Student: How does an antibody grip a site where a cluster of positive charges lies beside helical turns rich in amides? The target is the TIR-like domain-containing protein ThsB, from the bacterial Thoeris system.

Target sequence: MKKLKVFISFDYEHDLDIKNNFIAQSQNVDIPFIISDISIKDPISEKWKIEARNRIQKSDCMIVLCGESTKDAKGVAAEVSIAQELNKRYILIKGRKKKEVTKPLNSLSEDQIIKWKWKDILKEINNLK

Starting antibody Fv: VH: QVQLQQSGAELMKPGASVKISCKSTGYTFTGYFIEWIKQRPGHGLEWIGEIFPGNGNTNYNEKFKGKATFTADTSSNTAYMQLSSLTFEDSAVYYCARTKFDEGDTIFAYWGQGTSVTVSS VL: DIVMTQSPSSLSASLGGRVTITCKASQDIHERVGWYQHRPGKGPRLLIHYTDELQPGIPSRFSGGGSGRDYSFNISNLEPEDIATYYCLQQLFPYTFGGGTKLEIK

Co-folded model of the target and the binder:
Amino acid sequence: MKKLKVFISFDYEHDLDIKNNFIAQSQNVDIPFIISDISIKDPISEKWKIEARNRIQKSDCMIVLCGESTKDAKGVAAEVSIAQELNKRYILIKGRKKKEVTKPLNSLSEDQIIKWKWKDILKEINNLK
Amino acid sequence: QVQLQQSGAELMKPGASVKISCKSTGYTFTGYFIEWIKQRPGHGLEWIGEIFPGNGNTNYNEKFKGKATFTADTSSNTAYMQLSSLTFEDSAVYYCARTKFDEGDTIFAYWGQGTSVTVSS
Amino acid sequence: DIVMTQSPSSLSASLGGRVTITCKASQDIHERVGWYQHRPGKGPRLLIHYTDELQPGIPSRFSGGGSGRDYSFNISNLEPEDIATYYCLQQLFPYTFGGGTKLEIK
Repeated sequence: MKKLKVFISFDYEHDLDIKNNFIAQSQNVDIPFIISDISIKDPISEKWKIEARNRIQKSDCMIVLCGESTKDAKGVAAEVSIAQELNKRYILIKGRKKKEVTKPLNSLSEDQIIKWKWKDILKEINNLK
Repeated sequence: QVQLQQSGAELMKPGASVKISCKSTGYTFTGYFIEWIKQRPGHGLEWIGEIFPGNGNTNYNEKFKGKATFTADTSSNTAYMQLSSLTFEDSAVYYCARTKFDEGDTIFAYWGQGTSVTVSS
Repeated sequence: DIVMTQSPSSLSASLGGRVTITCKASQDIHERVGWYQHRPGKGPRLLIHYTDELQPGIPSRFSGGGSGRDYSFNISNLEPEDIATYYCLQQLFPYTFGGGTKLEIK
């Protein structure tokens, strides 16, 4: 069965813990996706933008791991903007149970952050097919 | 009732290999990670790594790559850890534990009783 | 890997007393810490998850707190069954434990 290729977008400065846990846990589910790429650490530049666009274009969809400062993460905003330009669908996940997380600055008003419950995540991924 | 029952104590020579078992009951074996933890006297607890029995995927602590190998037998609901090329530093009590996820965190929710491995000449 | 520096390595306290155990992380761990009790002859038991979430069935005399890199674990009204070694575990993959604290009751 072909699995969706997923790009993981996250705030490298504040949310590395969220990303590491998500990737580790994703290895333990019978899931319709694989993680093919993640956010680029380096500062935004023209080289960065070309690389990011190439990685996102090769993916089937994006997952954004939302933390407290996601609205301020310029890399996440740029990655989401690229996904929007390329008509790639994306899912926002609440990365911190006890904290108020934020959406990417350029998220759409209808974009909803879902809880980090694997049944719900898999349901949303299946809806992208 | 979730239970993890580990195999008995092992007395080994340096250079040998040993295989420790962790038999699960009371839950769906293929649906949860099994963690492996080392307790050496004076060194506390160390996470060795994990296996997901449903698909055989593993994650190893970099320190234990090449030392530990995880397998699982879904027909007997048993996870295994093999330790190779044993040295005196491998003398420890080894635990298995089953995970539970809580919104992004991995909880080591249920533990086996431990298996003592002693490596001596 | 994240280093968890747990203090003290051992301590002795009176029945009915109170003890505090600390863990300092080598970096911010975003409150992702659990506390485990290891009694002699048994497997470890989870007491507290995510800094301060007491597990079902665990008495309220156990508590936790902290943020950033600095975390604490408290036992009040000490009982004989509390004789154990206690460990913090940071829950950022890959996982690491503190060095442990052996509690004796005099």

Tutor: It has to replace the water around those groups with suitable partners. All structures and binding changes here are computational predictions rather than observations. Numbering is sequential along each chain, and antibody residues are marked heavy or light.

Student: The first round combines heavy Glu103Leu, light His30Asp and light Phe93Met. What happens?

Tutor: Originally, heavy Glu103 in CDR-H3 pairs with target Lys117, light His30 in CDR-L1 hydrogen-bonds to target Arg96, and light Phe93 in CDR-L3 rests against target Ala24. The variant is far inferior by the score, so the starting design stays. No reliable pose emerges, and no single substitution can be blamed.

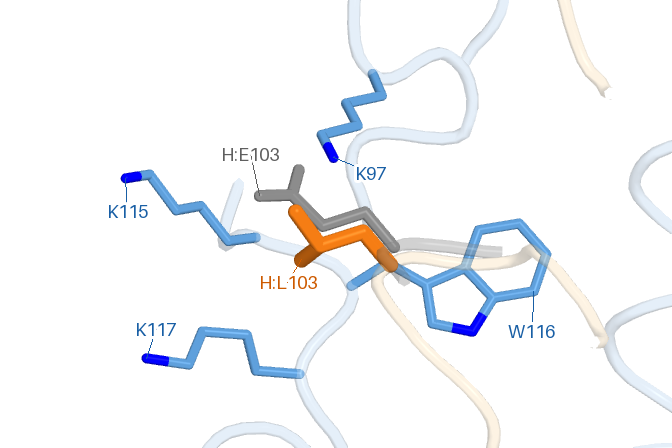
Heavy Glu103Leu near target Lys97 and Lys117, with the old side chain gray, the new one orange and target residues blue. Dashes in these pictures mark polar contacts in a single prediction; only those that persist from model to model count as bonds in the text.

Student: What about heavy Phe101Tyr in CDR-H3?

Tutor: The phenylalanine lies against target Gln25 and Trp118. Predicted binding is about unchanged, and the substitution is dropped. Tyrosine keeps only the Gln25 contact, suggesting that the other matters little.

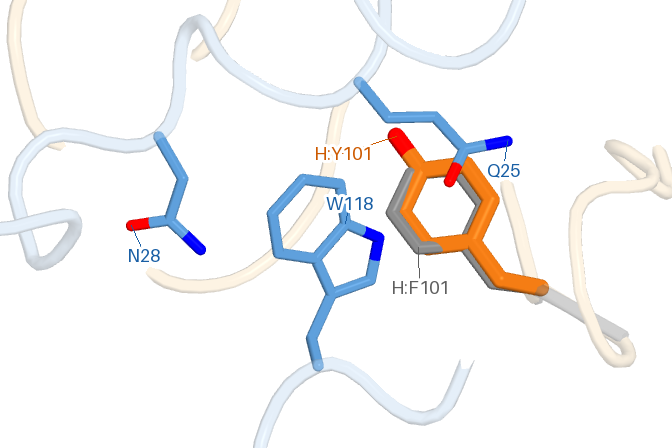
Heavy Phe101Tyr beside target Gln25, Asn28 and Trp118.

Student: And heavy Asn59Trp, Thr99Pro and Lys100Glu together?

Tutor: Heavy Asn59 in CDR-H2 hydrogen-bonds to target Gln27, while the two CDR-H3 residues make no lasting contact. The trio is superior by the score and becomes the best design so far. Tryptophan lies against Gln27, and heavy Phe52 reaches target Val29. Proline and glutamate stay out of contact, though they might stiffen the loop and complement the site's positive charge. Their contributions cannot be separated.

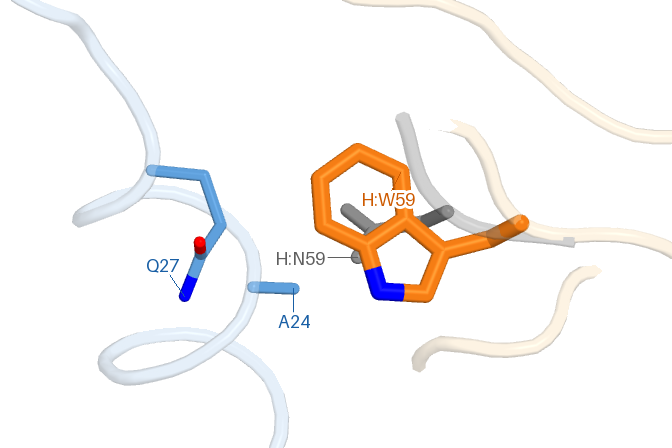
Heavy Asn59Trp with target Ala24 and Gln27.

Student: What does light His30Phe do?

Tutor: The histidine touches target Asp17 and Arg96, hydrogen-bonding to the latter. The variant is about level by the score and is not kept. Phenylalanine touches both, and heavy Phe33 meets target Gln27, so packing may compensate for the missing bond.

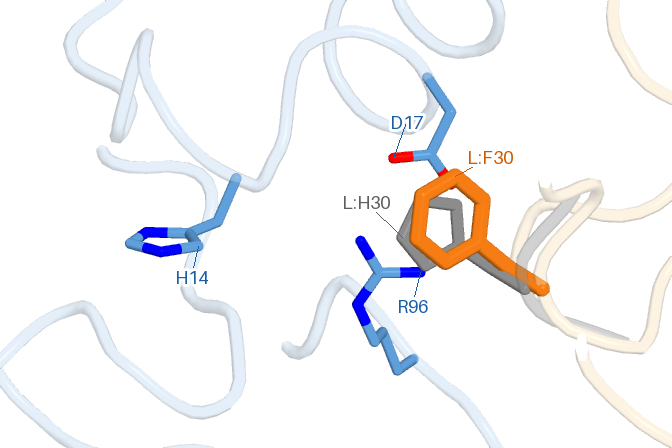
Light His30Phe among target His14, Asp17 and Arg96.

Student: How about heavy Thr30Ile, Phe101Tyr and Gly104Tyr?

Tutor: Heavy Thr30 in CDR-H1 has no stable contact, heavy Phe101 touches target Gln25, and the heavy Gly104 backbone hydrogen-bonds to target Asn21 and Gln25. The set is predicted to diminish binding greatly and is discarded. Isoleucine reaches target Val29, and heavy Tyr104 trades the backbone bonds for contact with target Gly95 through Lys97 and Trp116. Neighboring packing against Lys97 disappears. Crowding where glycine sat is plausible but unproven.

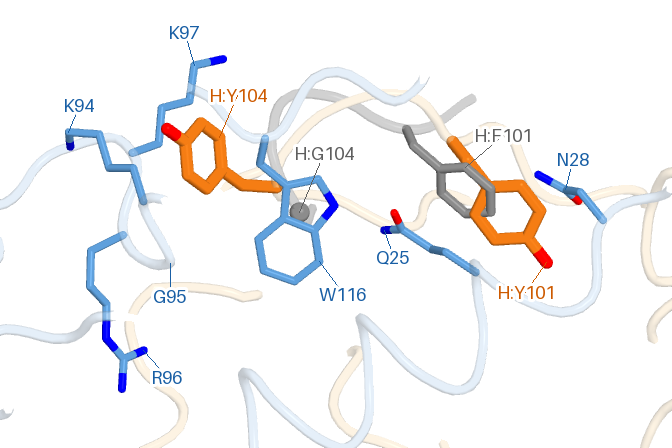
Heavy Gly104Tyr and Phe101Tyr near target Gln25, Gly95, Arg96, Lys97 and Trp116.

Student: And heavy Gly104Ser alone, replacing that same backbone-bonded glycine?

Tutor: Predicted binding hardly moves, so glycine stays. Serine keeps the bond to target Asn21 and touches target Trp116, while the heavy Glu103 backbone takes over bonding to target Gln25. A small side chain apparently fits.

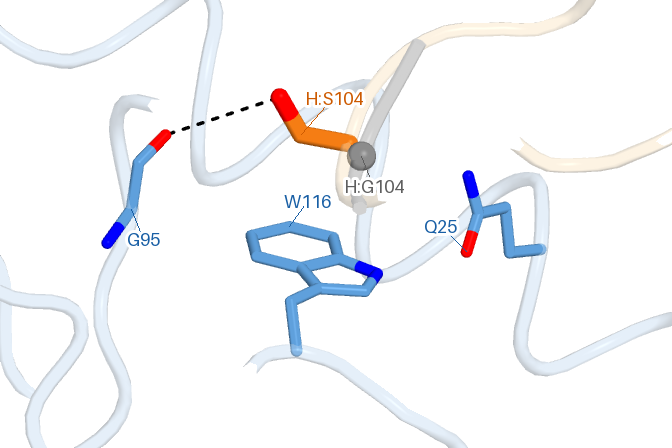
Heavy Gly104Ser with target Gln25, Gly95 and Trp116.

Student: What comes of light Asp52Gly in CDR-L2?

Tutor: The aspartate forms a salt bridge with target Lys98. Replacing it is predicted to boost binding, and glycine is carried forward. It has no lasting contact, and other interactions fade, including the bridge from light Arg32 to target Asp17, although heavy Phe33 gains target Gln27. The contacts do not explain the improvement. Exposed salt bridges often contribute little because water competes for both charges.

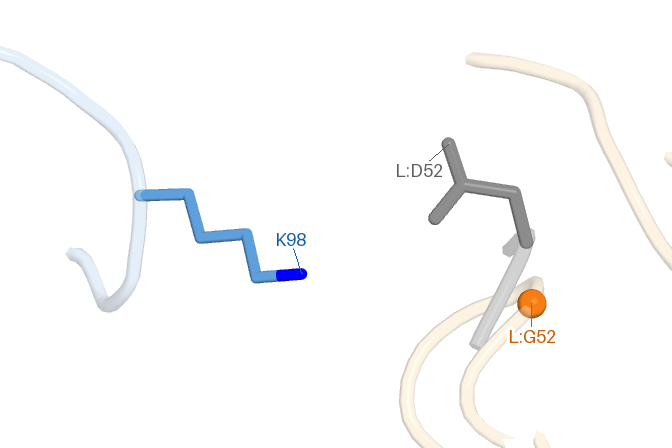
Light Asp52Gly opposite target Lys98.

Student: And heavy Thr106Tyr in CDR-H3?

Tutor: Threonine only grazes target Gln25. The variant is far inferior by the score and is set aside. Tyrosine settles against Gln25, and contacts with target Asp17 and Lys97 return elsewhere, which leaves the drop unexplained.

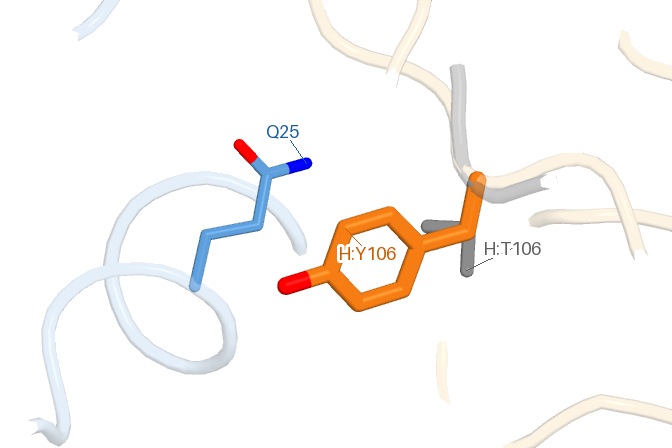
Heavy Thr106Tyr beside target Gln25.

Student: How does light His30Tyr fare?

Tutor: The histidine now touches and hydrogen-bonds to target Arg96. Tyrosine is predicted to diminish binding, so histidine remains. The new ring contacts target Asp17 and Arg96 without that bond. Since phenylalanine does likewise at no cost, the added hydroxyl or the changed background may be responsible.

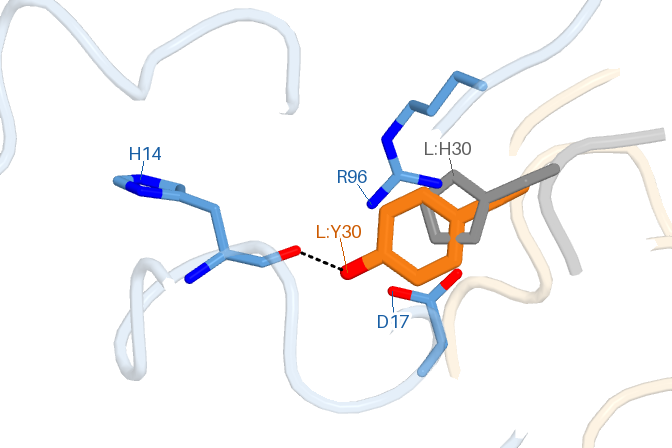
Light His30Tyr near target His14, Asp17 and Arg96.

Student: What about light Tyr50Val in CDR-L2?

Tutor: Tyrosine lies along target Lys97 and Lys98 and hydrogen-bonds to the latter's backbone. Valine is inferior by the score and is not adopted. It merely brushes Lys98, probably lacking the reach to cover the lysines' hydrocarbon stems, and it has no hydroxyl to offer.

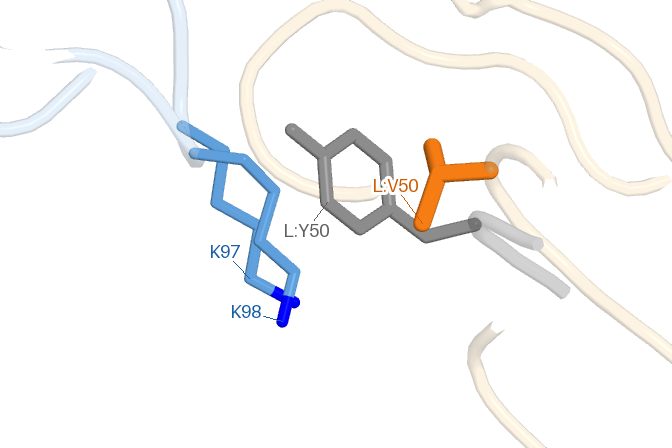
Light Tyr50Val with target Lys97 and Lys98.

Student: And heavy Asn57Lys in CDR-H2?

Tutor: Asparagine rests against target Gln27. The result is roughly a tie by the score, so asparagine stays. Lysine scarcely reaches Gln27, suggesting that this contact is dispensable.

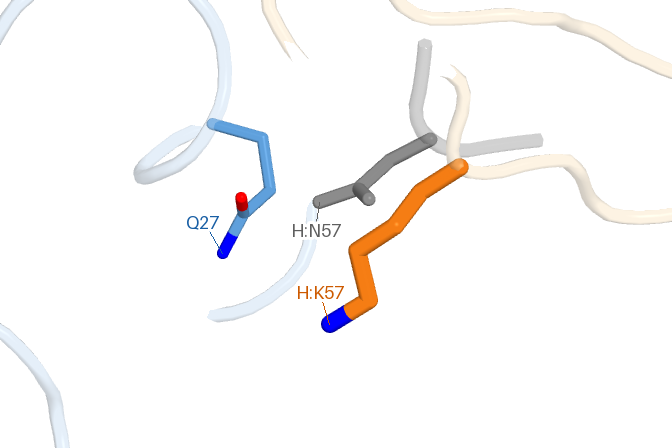
Heavy Asn57Lys next to target Gln27.

Student: What happens with light Phe93Ser?

Tutor: Phenylalanine covers target Ala24, and its backbone hydrogen-bonds to target Asn21. Serine is predicted to diminish binding sharply and is rejected. It touches target Asp17 instead, and the pose moves, separating heavy Phe52 from target Asn28. The ring may help seat the antibody on the helix.

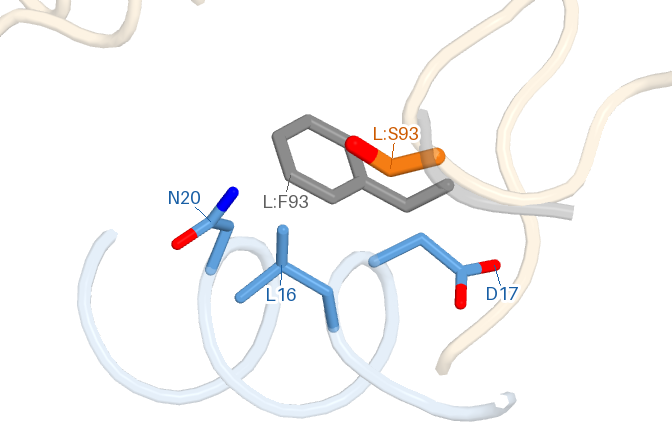
Light Phe93Ser near target Leu16, Asp17 and Asn20, with the old binder overlaid on the new pose.

Student: And its neighbor, light Leu92Val?

Tutor: Leucine sits against target Asp17. Valine is superior by the score and joins the best design so far. It keeps that contact, while heavy Asp102 gains packing against target Lys97. Heavy Glu103 meets target Trp116 and replaces heavy Gly104 as a backbone partner of target Gln25. The shorter side chain may let the loops settle differently.

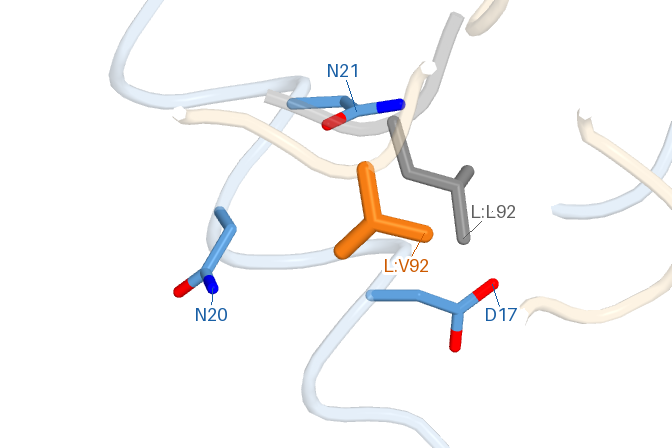
Light Leu92Val with target Asp17, Asn20 and Asn21.

Student: What does light Arg32Asp do in CDR-L1?

Tutor: Arginine pairs with target Asp17 but lies near the likewise positive target Arg96. The reversal is predicted to diminish binding, so arginine is retained. Aspartate only skims target Asn21, and light His30 loses a hydrogen bond to Asp17. Complementing that acid seems to outweigh relieving the repulsion.

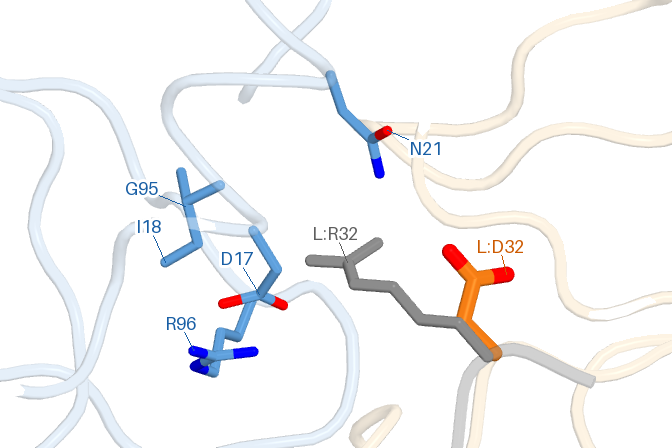
Light Arg32Asp among target Asp17, Asn21 and Arg96.

Student: How about a round with heavy Phe101Asn, Asp102Glu and Glu103Phe?

Tutor: In order, the old residues touch target Gln25, form a salt bridge with target Lys97, and contact both of those plus target Trp116. The combination is far inferior by the score and is dropped. It yields no dependable pose. Losing a ring at one position and an acid at another may matter, but neither is isolated.

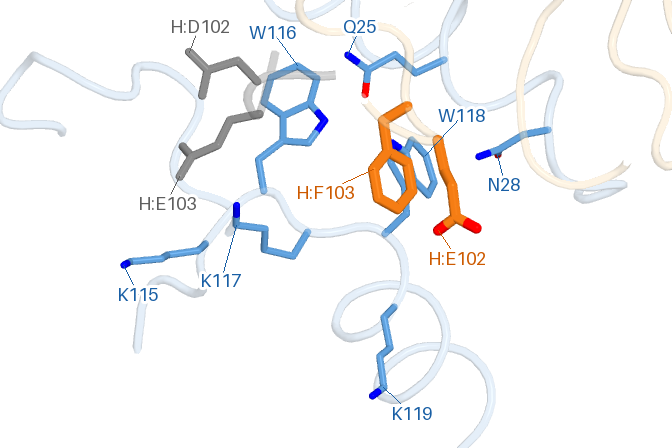
Heavy Glu103Phe and Asp102Glu, overlaid on the earlier design's pose, near target Gln25, Trp116 and Lys117.

Student: And light Arg32Phe, Gln91Lys and Val92Ala?

Tutor: Light Arg32 and Val92 engage target Asp17, and the light Gln91 backbone hydrogen-bonds to target Asn21. Together the substitutions are predicted to diminish binding greatly, and none is kept. Lysine preserves the backbone bond, but phenylalanine and alanine make only glancing contacts, so a looser hold around Asp17 is a possible cause.

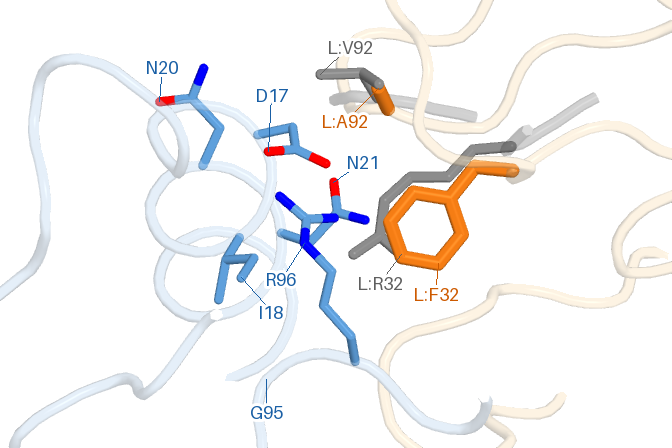
Light Arg32Phe and Val92Ala near target Asp17, Asn21 and Arg96.

Student: What about heavy Phe33Asn and Gly104Ala with light His30Tyr?

Tutor: Heavy Phe33 in CDR-H1 touches target Gln27 and Asn28, heavy Gly104 hydrogen-bonds to target Asn21, and light His30 does so to target Asp17 and Arg96. Predicted binding is about the same, and nothing is carried forward. Asparagine bonds to Asn28, alanine adds target Gln25 and Trp116, and tyrosine keeps only the packing. Those gains might offset a cost from tyrosine.

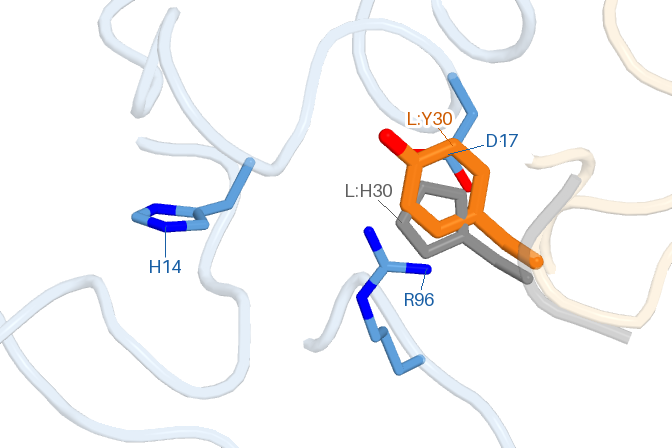
Light His30Tyr beside target His14, Asp17 and Arg96.

Student: Which design is best overall?

Tutor: The one with heavy Asn59Trp, Thr99Pro and Lys100Glu plus light Asp52Gly and Leu92Val. It is far superior to the start by the score, with a confidently predicted interface.

Its sequence: VH: QVQLQQSGAELMKPGASVKISCKSTGYTFTGYFIEWIKQRPGHGLEWIGEIFPGNGNTWYNEKFKGKATFTADTSSNTAYMQLSSLTFEDSAVYYCARPEFDEGDTIFAYWGQGTSVTVSS VL: DIVMTQSPSSLSASLGGRVTITCKASQDIHERVGWYQHRPGKGPRLLIHYTGELQPGIPSRFSGGGSGRDYSFNISNLEPEDIATYYCLQQVFPYTFGGGTKLEIK

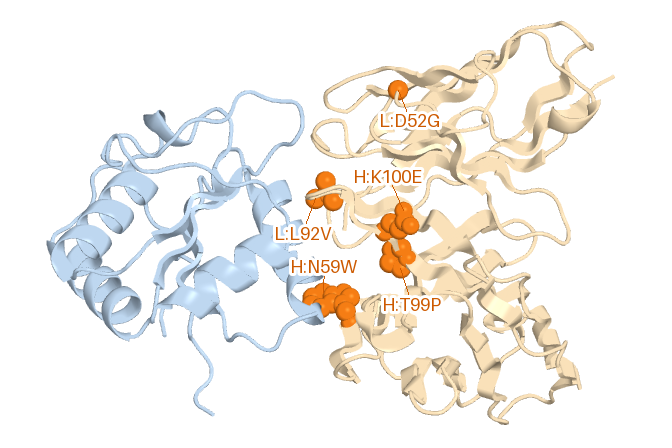
The whole final complex, with the target pale blue, the binder pale orange and side chains that differ from the start as orange spheres.

Student: So what does this target want from a binder?

Tutor: The predictions favor acids facing target Lys97, Lys98 and Lys99, supplied by heavy Asp102, light Glu53 and light Glu31, with the light Tyr50 ring alongside. Around target Asp17, they favor positive light Arg32 and compact light Val92, with histidine or phenylalanine at light 30.

Along the helix, the favored design sets the rings of light Phe93 and heavy Phe33, Phe52 and Phe101 against target Ala24, Gln25, Gln27 and Asn28, with the clearest support for light Phe93. Backbone hydrogen bonds from both CDR3 loops hold target Asn21, and small residues suit heavy 104.

The predictions argue against shrinking light Tyr50 or Phe93, reversing the charge of light Arg32, or putting tyrosine at heavy 106. Less certainly, since the evidence comes from combinations, they disfavor bulk at heavy 104 and hydrophobic replacements for heavy Glu103. Nor do they reward every contact, as light 52 does better as glycine than as a salt-bridging aspartate.